Researcher: The target is the bacterial HTH-type transcriptional regulator CmtR: METYQDGALDALGDPTRRAIFERLGRGPCAVGELAAELPVSRPAVSQHLRVLKQAGLVLDEAIGTRRIYRLDPNGIDALRGYFTRFWTTAMSSFRDRAEAAARAGQTLSIETHSGTTTSEEKS

The starting nanobody, numbered sequentially along its chain, is: EVQLVESGGGLVQPGRSLTLSCAASGSISILYIMGWYRQAPGKQRELVAAIDEDRTKYADSVKGRFTISRDNAKNSIYLQMNSLRPEDTALYYCARIDFLDLSYPYWGQGTQVTVSS

Backbone model:
């Protein structure tokens, strides 16, 4: 069954929506400001904000002639609750990944290591 | 990609204090855990302290002596190290881990802390 956390994680799977979400983490912002700061058209920013709002991650309010978006505190709390289950795994991963990165001489490889580990991390 | 630059290491006498800084080229809030790790010669890299928006965690060996803190406006974290001991001697690394991709933290180059008479 799909849960609130599944909807929020799906919404943050898109790189553009993630960039918008992270920008709002620095403070409230209008659509025009987001479009100016990101390589995304104004209509696309609006569509992404709609998805984020439907996922419970952002709120908006009208201030004068502008619509200001901000992170939804309830959505943030839900994400943090989800991330709490992975805290211990994240800390353990630093050791293993640090040793692998040191041997390989690099600090990244997203596409080869993180694939299907989320369900295992709960136990 | 984020770049992490550590500073503040040096040679100090036992019992003294030192503050490490780590400046990130990108966000350190919301979706990230920031941490300090250390590696002494011949030993594995170990967690020293970690921080996210709400929580801190410390290795048992440093509890009560070290304090991690953050400044989101400067995208920086700090490690206040008090009552330093020779066994704290190590190369100290700043790390950023992405909650949504737990596989690979980004690492800085490290700053050397040497505690010796």
């Amino acid at each position: 069954m799909e849960t609130y956390q599944d909807g929020a994680l799906d919404a943050l799977g898109d790189p553009t929506r993630r960039a918008i979400f992270e920008r709002l983490g620095r403070g409230p912002c209008a659509v025009g400001e987001l479009a100016a700061e990101l390589p995304v058209s104004r209509p696309a920013v609006s569509q992404h904000l709609r998805v984020l709002k439907q996922a419970g991650l952002v709120l908006d309010e009208a201030i004068g002639t502008r619509r200001i978006y901000r992170l939804d505190p309830n959505g943030i709390d839900a994400l943090r609750g989800y991330f709490t289950r992975f805290w211990t795994t994240a800390m353990s991963s630093f050791r293993d990944r640090a040793e692998a990165a040191a041997r390989a001489g690099q600090t990244l490889s997203i596409e080869t290591h993180s694939g299907t580990t989320t369900s295992e991390e709960k136990s | 990609e984020v770049q992490l630059v550590e500073s503040g290491g040096g040679l100090v006498q036992p019992g003294r204090s030192l503050t490490l800084s780590c400046a990130a080229s990108g966000s350190i809030s919301i979706l990230y855990i920031m941490g300090w790790y250390r590696q002494a010669p011949g030993k594995q890299r170990e967690l020293v302290a970690a921080i996210d928006e709400d929580r801190t965690k410390y290795a048992d060996s440093v509890k009560g002596r070290f304090t991690i803190s953050r400044d989101n406006a400067k995208n920086s974290i700090y490690l206040q190290m008090n009552s330093l001991r020779p066994e704290d001697t190590a190369l100290y690394y700043c790390a950023r881990i992405d909650f949504l991709d737990l596989s690979y933290p980004y690492w800085g180059q490290g700053t050397q802390v040497t505690v010796s008479s």

Modeller: All structures and binding effects here, however plausible, are computed rather than measured.

Researcher: Is binding to CmtR worse or better with the binder edits L31E+D54Q, in CDR1 and CDR2?

Modeller: Worse, by prediction. Neither this candidate nor the starting nanobody can be placed reliably on the target, so contacts cannot say why.

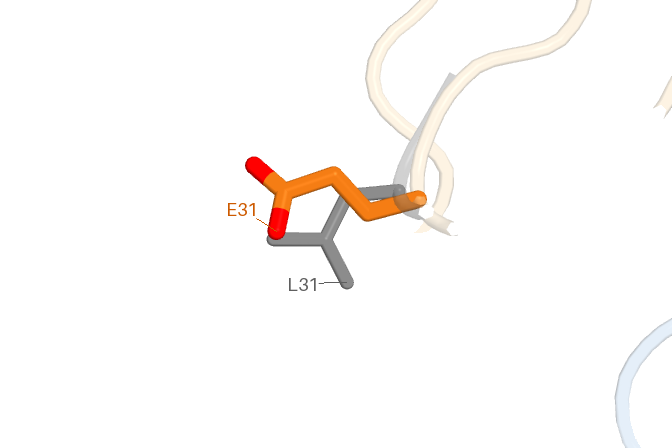
L31E, with the old binder overlaid on the new pose, the old side chain gray and the new orange; target residues, blue in close-ups, are too distant to appear. The close-ups each come from a single predicted structure, whose polar contacts are dashed; a bond that most other predictions lack is treated as absent in the text.

Researcher: Does I30L+S103L, in CDR1 and CDR3, give the target a stronger partner than the parent sequence?

Modeller: No, a weaker one is predicted, again without a dependable binding mode.

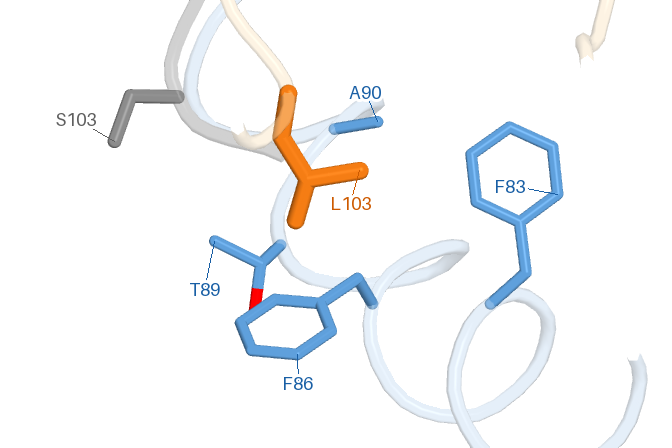
S103L, with the old binder overlaid on the new pose, beside target F83, F86, T89 and A90.

Researcher: Is binding enhanced by A50V+E53R in CDR2?

Modeller: No, modelled binding is diminished. The edits add bulk and reverse a charge, but the placement is too uncertain to blame either.

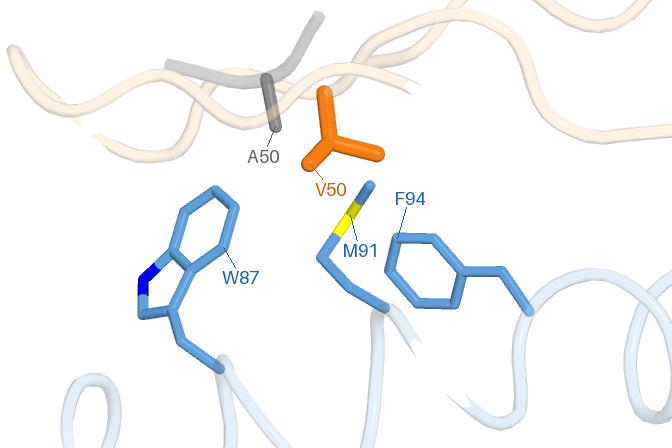
A50V with target W87, M91 and F94.

Researcher: I only have budget for candidates that improve binding. Does I97R in CDR3 qualify?

Modeller: It doesn't; predicted binding goes down. A hydrophobic side chain becomes charged, with no trustworthy contacts to interpret.

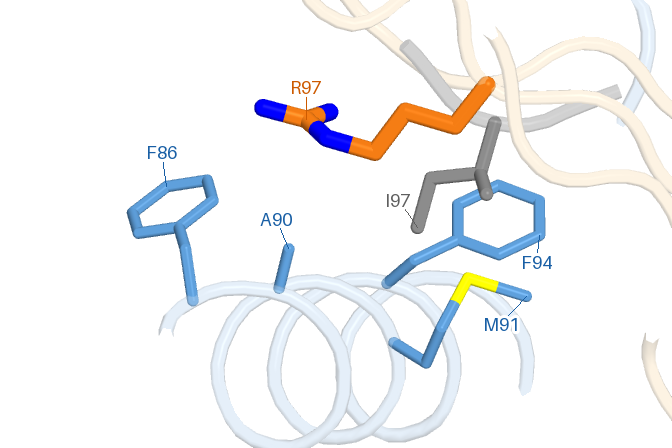
I97R with target F86, A90, M91 and F94.

Researcher: Is binding worse or better with Y32F+S103G, in CDR1 and CDR3?

Modeller: It is expected to be worse. Both edits remove a hydroxyl, but where the binder sits remains unresolved.

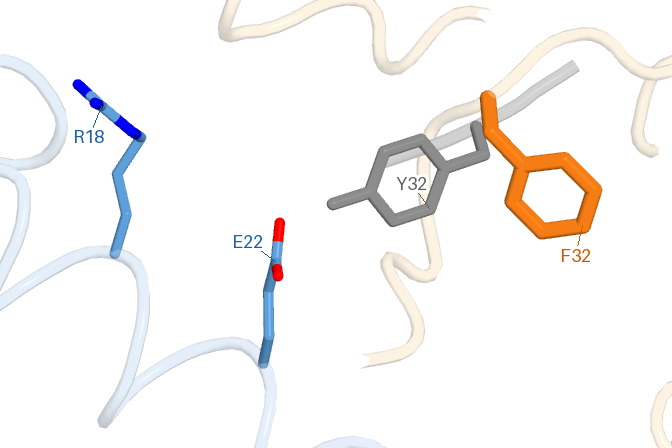
Y32F with target R18 and E22.

Researcher: Does P105T in CDR3 make a stronger partner?

Modeller: No, a roughly equivalent one by prediction, still without a clear placement. The starting nanobody remains the parent sequence.

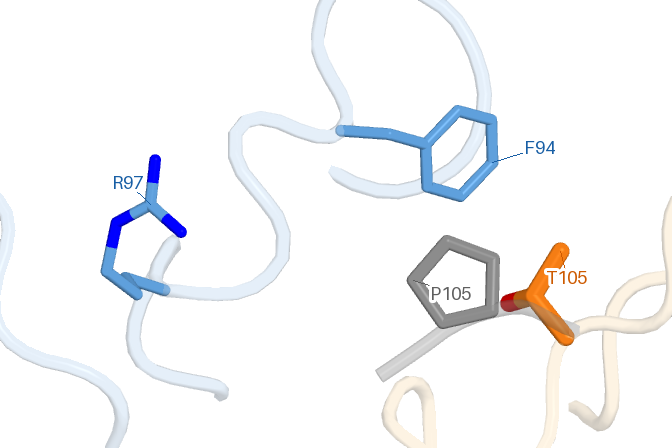
P105T with target F94 and R97.

Researcher: Is binding enhanced by D52H+F99Y, in CDR2 and CDR3?

Modeller: Yes, predicted binding is enhanced, and this becomes the parent sequence. A credible pose emerges, with binder H52 against target F83 and W87. Binder Y99 rests on target F83, W87 and A90 and hydrogen-bonds to the F83 backbone. Losing a negative charge beside aromatic rings may help, as may the new hydroxyl, but their contributions cannot be separated.

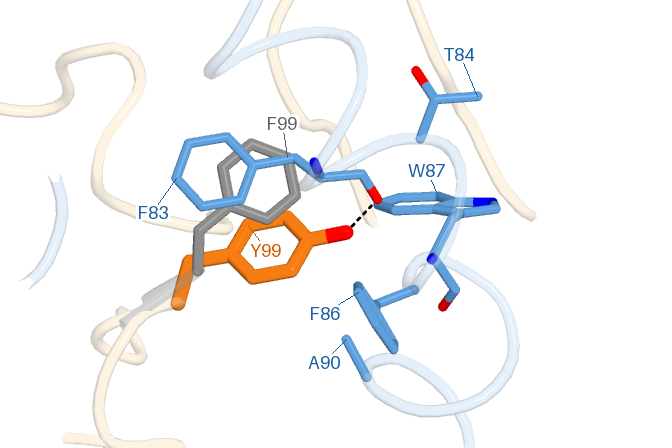
F99Y with target F83, T84, F86, W87 and A90.

Researcher: Does I51F+S103R, in CDR2 and CDR3, qualify for my budget?

Modeller: It doesn't; computed binding is flat. Binder residue 51 only grazes target W87 with either side chain. Binder R103 lies against target R97, which the serine hardly reaches, and binder Q44 and W107 pick up target E99 and F94, respectively. The added contacts bring no evident benefit, so the parent sequence stays.

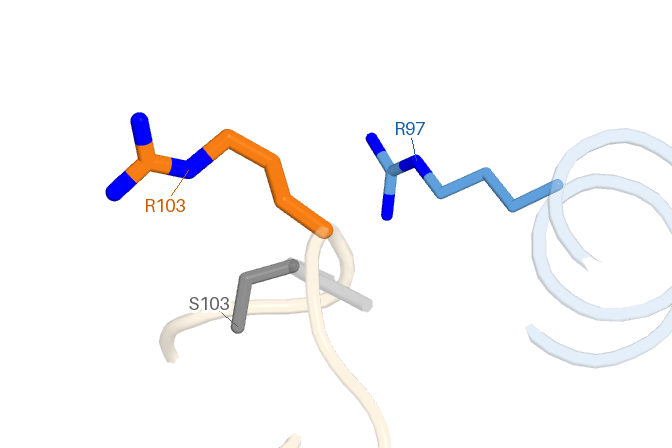
S103R with target R97.

Researcher: Is binding worse or better with E53D+R55E in CDR2?

Modeller: Neither; the prediction is about unchanged, and the edits are dropped. Binder D53 keeps the salt bridge to target R80, suggesting either acid can serve. Binder E55 retains the hydrogen bond to target T84 but loses the arginine's packing against T84 and W87. As the pose shifts, binder L47 meets target M91 and binder K57 meets W87, while binder L102 leaves A90. Gains and losses may cancel.

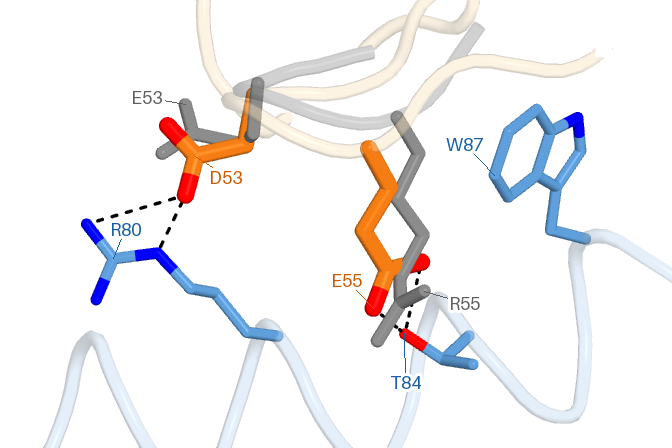
E53D+R55E with target R80, T84 and W87.

Researcher: Does L31D+I33E in CDR1 give the target a stronger partner?

Modeller: No, a far weaker one is predicted, and no reliable pose survives. In the parent sequence, L31 touches target R18, F21, E22 and F83, while I33 covers target W87, M91 and F94. Carboxylates are costly to remove from water, which probably makes them poor matches for this largely nonpolar surface.

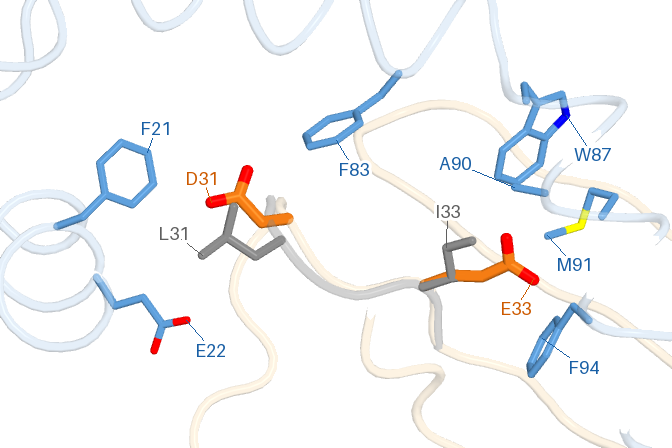
L31D+I33E, overlaid on the earlier pose, with target F21, E22, F83, W87, A90, M91 and F94.

Researcher: Is binding enhanced by K57Y+Y99W, in CDR2 and CDR3?

Modeller: Yes, modelled binding is enhanced, and both edits join the parent sequence. Binder Y57 reaches target W87 as well as the M91 that lysine touches. Binder W99 gives up the backbone hydrogen bond but adds target F86 to F83, W87 and A90. Broader aromatic packing plausibly outweighs the losses, which include the contacts of binder L31 and Y32 with target E22, and of binder L100 with target F83.

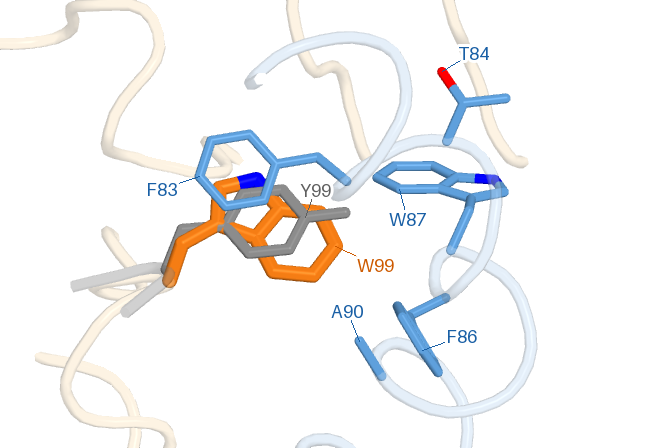
Y99W with target F83, T84, F86, W87 and A90.

Researcher: Does D98E in CDR3 earn a place in my budget?

Modeller: It doesn't; expected binding goes down. Both acids form a salt bridge with target R18, and binder L31 even regains target E22, so the contacts leave the decline unexplained.

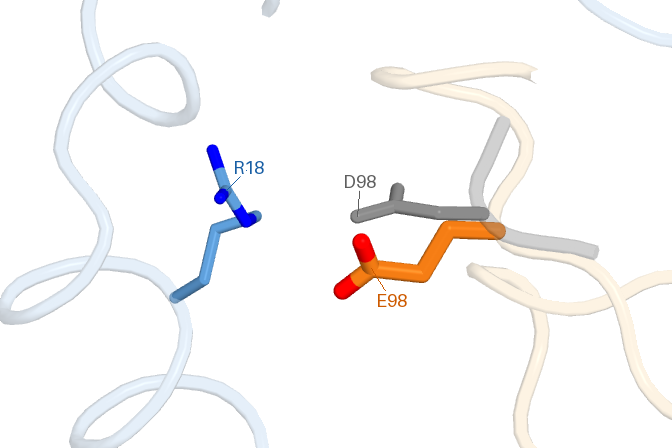
D98E with target R18.

Researcher: Is binding worse or better with W99P+Y104P in CDR3?

Modeller: Worse, by prediction. Binder P99 keeps target F83 and F86 but loses W87 and A90, and position 104 loses its faint contact with target L108 and T117. The binder shifts, its I30 leaving target F83 while its L31 gains E22. Lost aromatic surface could be responsible, as could two prolines constraining the loop.

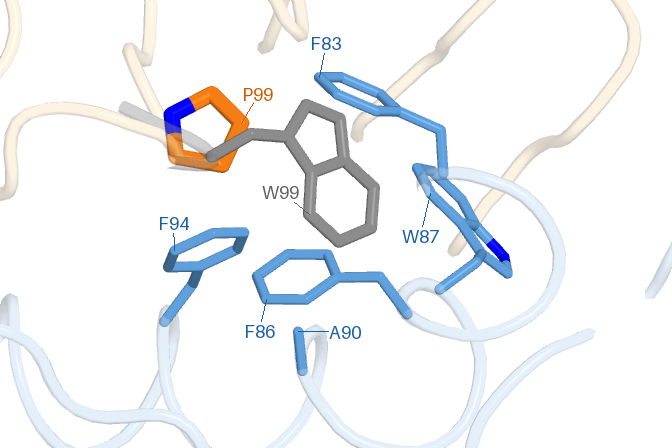
W99P with target F83, F86, W87, A90 and F94.

Researcher: Does I30H+L100W, in CDR1 and CDR3, make a stronger partner than the parent sequence?

Modeller: No, a much weaker one is computed, with no convincing placement. In the parent sequence, I30 nestles against target F21, R80 and F83, and L100 against target L12. Histidine may be too polar or tryptophan too bulky; this pair cannot tell us which.

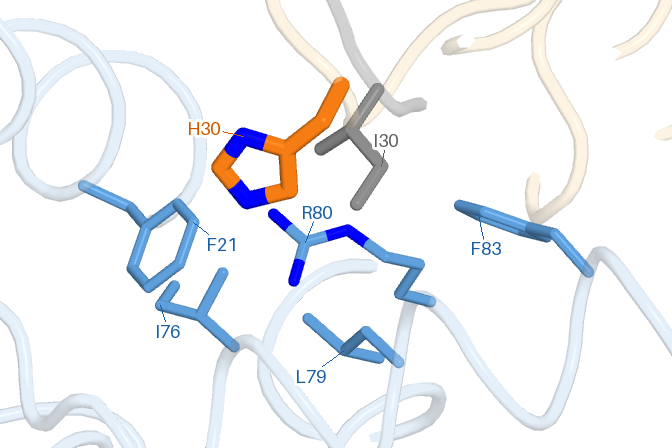
I30H with target F21, I76, L79, R80 and F83.

Researcher: Is binding enhanced by W99F alone?

Modeller: No, predicted binding is diminished. Phenylalanine touches the same target residues, F83, F86, W87 and A90. Binder Y37 even gains a hydrogen bond to the target F94 backbone, and binder L100 regains F83. The contacts alone don't explain the drop, though tryptophan's larger ring may fill the site better.

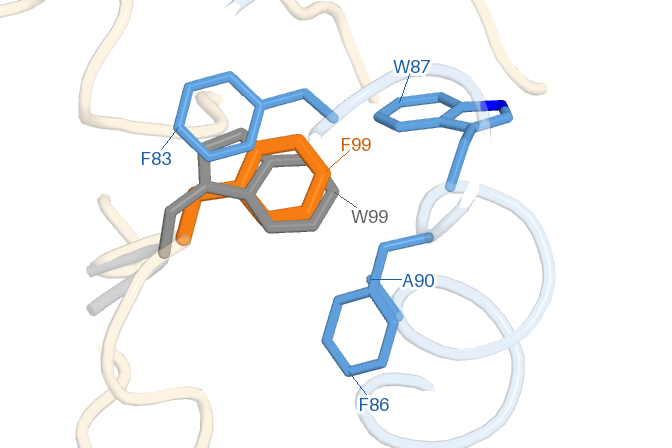
W99F with target F83, F86, W87 and A90.

Researcher: With funds only for improved binding, does L31I in CDR1 qualify?

Modeller: It doesn't; modelled binding goes down. Isoleucine keeps target R18 but loses leucine's contacts with F21 and F83. The pose moves, breaking binder S29's hydrogen bond to target E22 and binder I30's contact with R80. Branching nearer the backbone seems to fit poorly despite similar hydrophobicity.

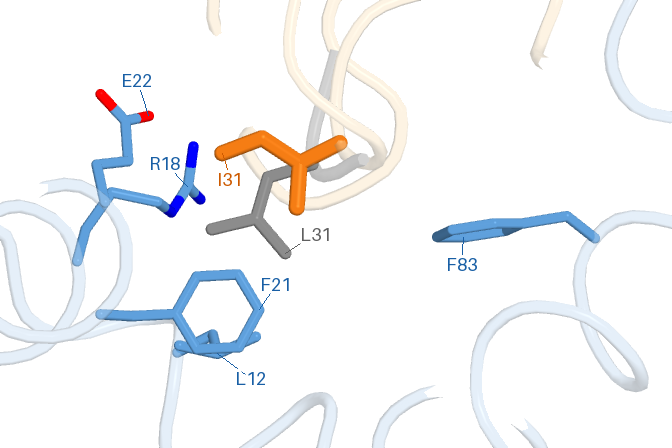
L31I with target L12, R18, F21, E22 and F83.

Researcher: Is binding worse or better with R55N in CDR2?

Modeller: Better, by prediction, making this the parent sequence. Just before the edit, binder R55 only leans on target T84 and W87; asparagine keeps both contacts and hydrogen-bonds to T84. The pose adjusts, adding a backbone hydrogen bond from binder T56 to target W87, while binder Q44 and L102 reach target A102 and F94, respectively. A short, neutral amide may let the loop settle better against the helix.

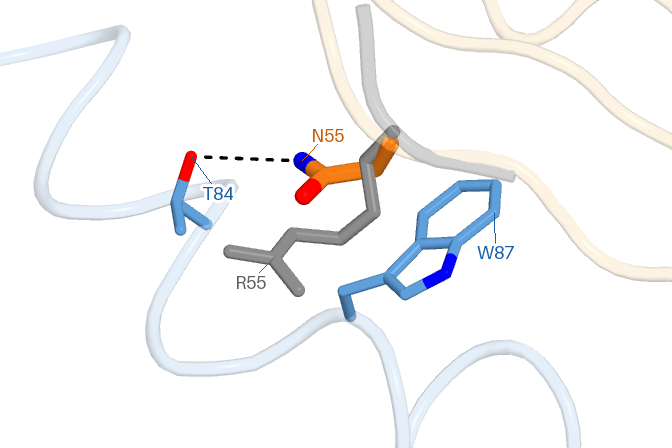
R55N with target T84 and W87.

Researcher: Does T56K+W99I, in CDR2 and CDR3, give the target a stronger partner?

Modeller: No, a weaker one is expected. Binder K56 preserves the backbone hydrogen bond to target W87, but binder I99 holds only F83, losing F86, W87 and A90. In the shifted pose, binder L31 trades target F83 for R18, and binder Y37 and L47 meet target F94 as L102 leaves it. Losing the large ring is a likely cause, though the lysine may contribute.

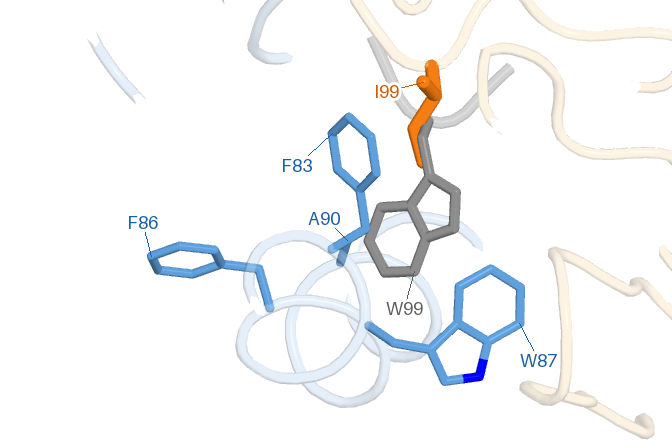
W99I with target F83, F86, W87 and A90.

Researcher: Which candidate is best overall?

Modeller: The one carrying D52H+R55N+K57Y+F99W. It is predicted to bind far better than the start, with moderate confidence in its interface: EVQLVESGGGLVQPGRSLTLSCAASGSISILYIMGWYRQAPGKQRELVAAIHEDNTYYADSVKGRFTISRDNAKNSIYLQMNSLRPEDTALYYCARIDWLDLSYPYWGQGTQVTVSS

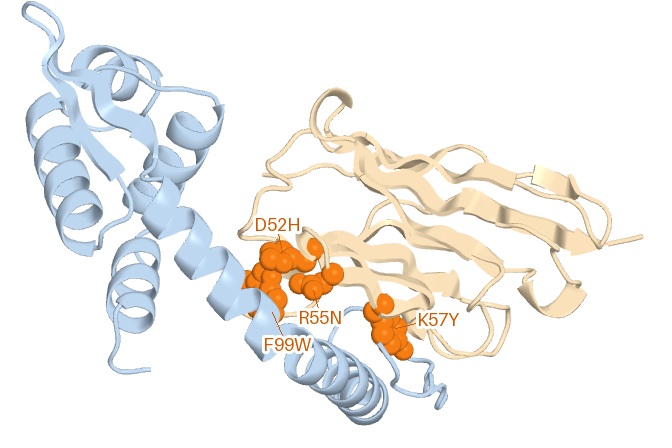
The whole final complex, with the target pale blue, the binder pale orange and side chains differing from the start as orange spheres.

Researcher: What does this target want from a binder?

Modeller: The predictions favor aromatic and aliphatic cover for the target's helical face of F83, F86, W87, A90, M91 and F94. On the binder, that means tryptophan at 99, which beats phenylalanine directly, supported by H52 and Y57, each introduced only within a pair of edits. Binder I30 and L31 cover target F21 and F83, I33 meets target W87, and L100 reaches target L12 and F83.

Around that core, they favor polar partners: binder D98 for target R18, an acid at 53 for target R80, and asparagine at 55 for target T84. They disfavor acids at binder 31 and 33 together, I30H+L100W, and smaller side chains at 99. Even the conservative L31I and D98E lower predicted binding, so shape and reach appear to matter alongside chemistry.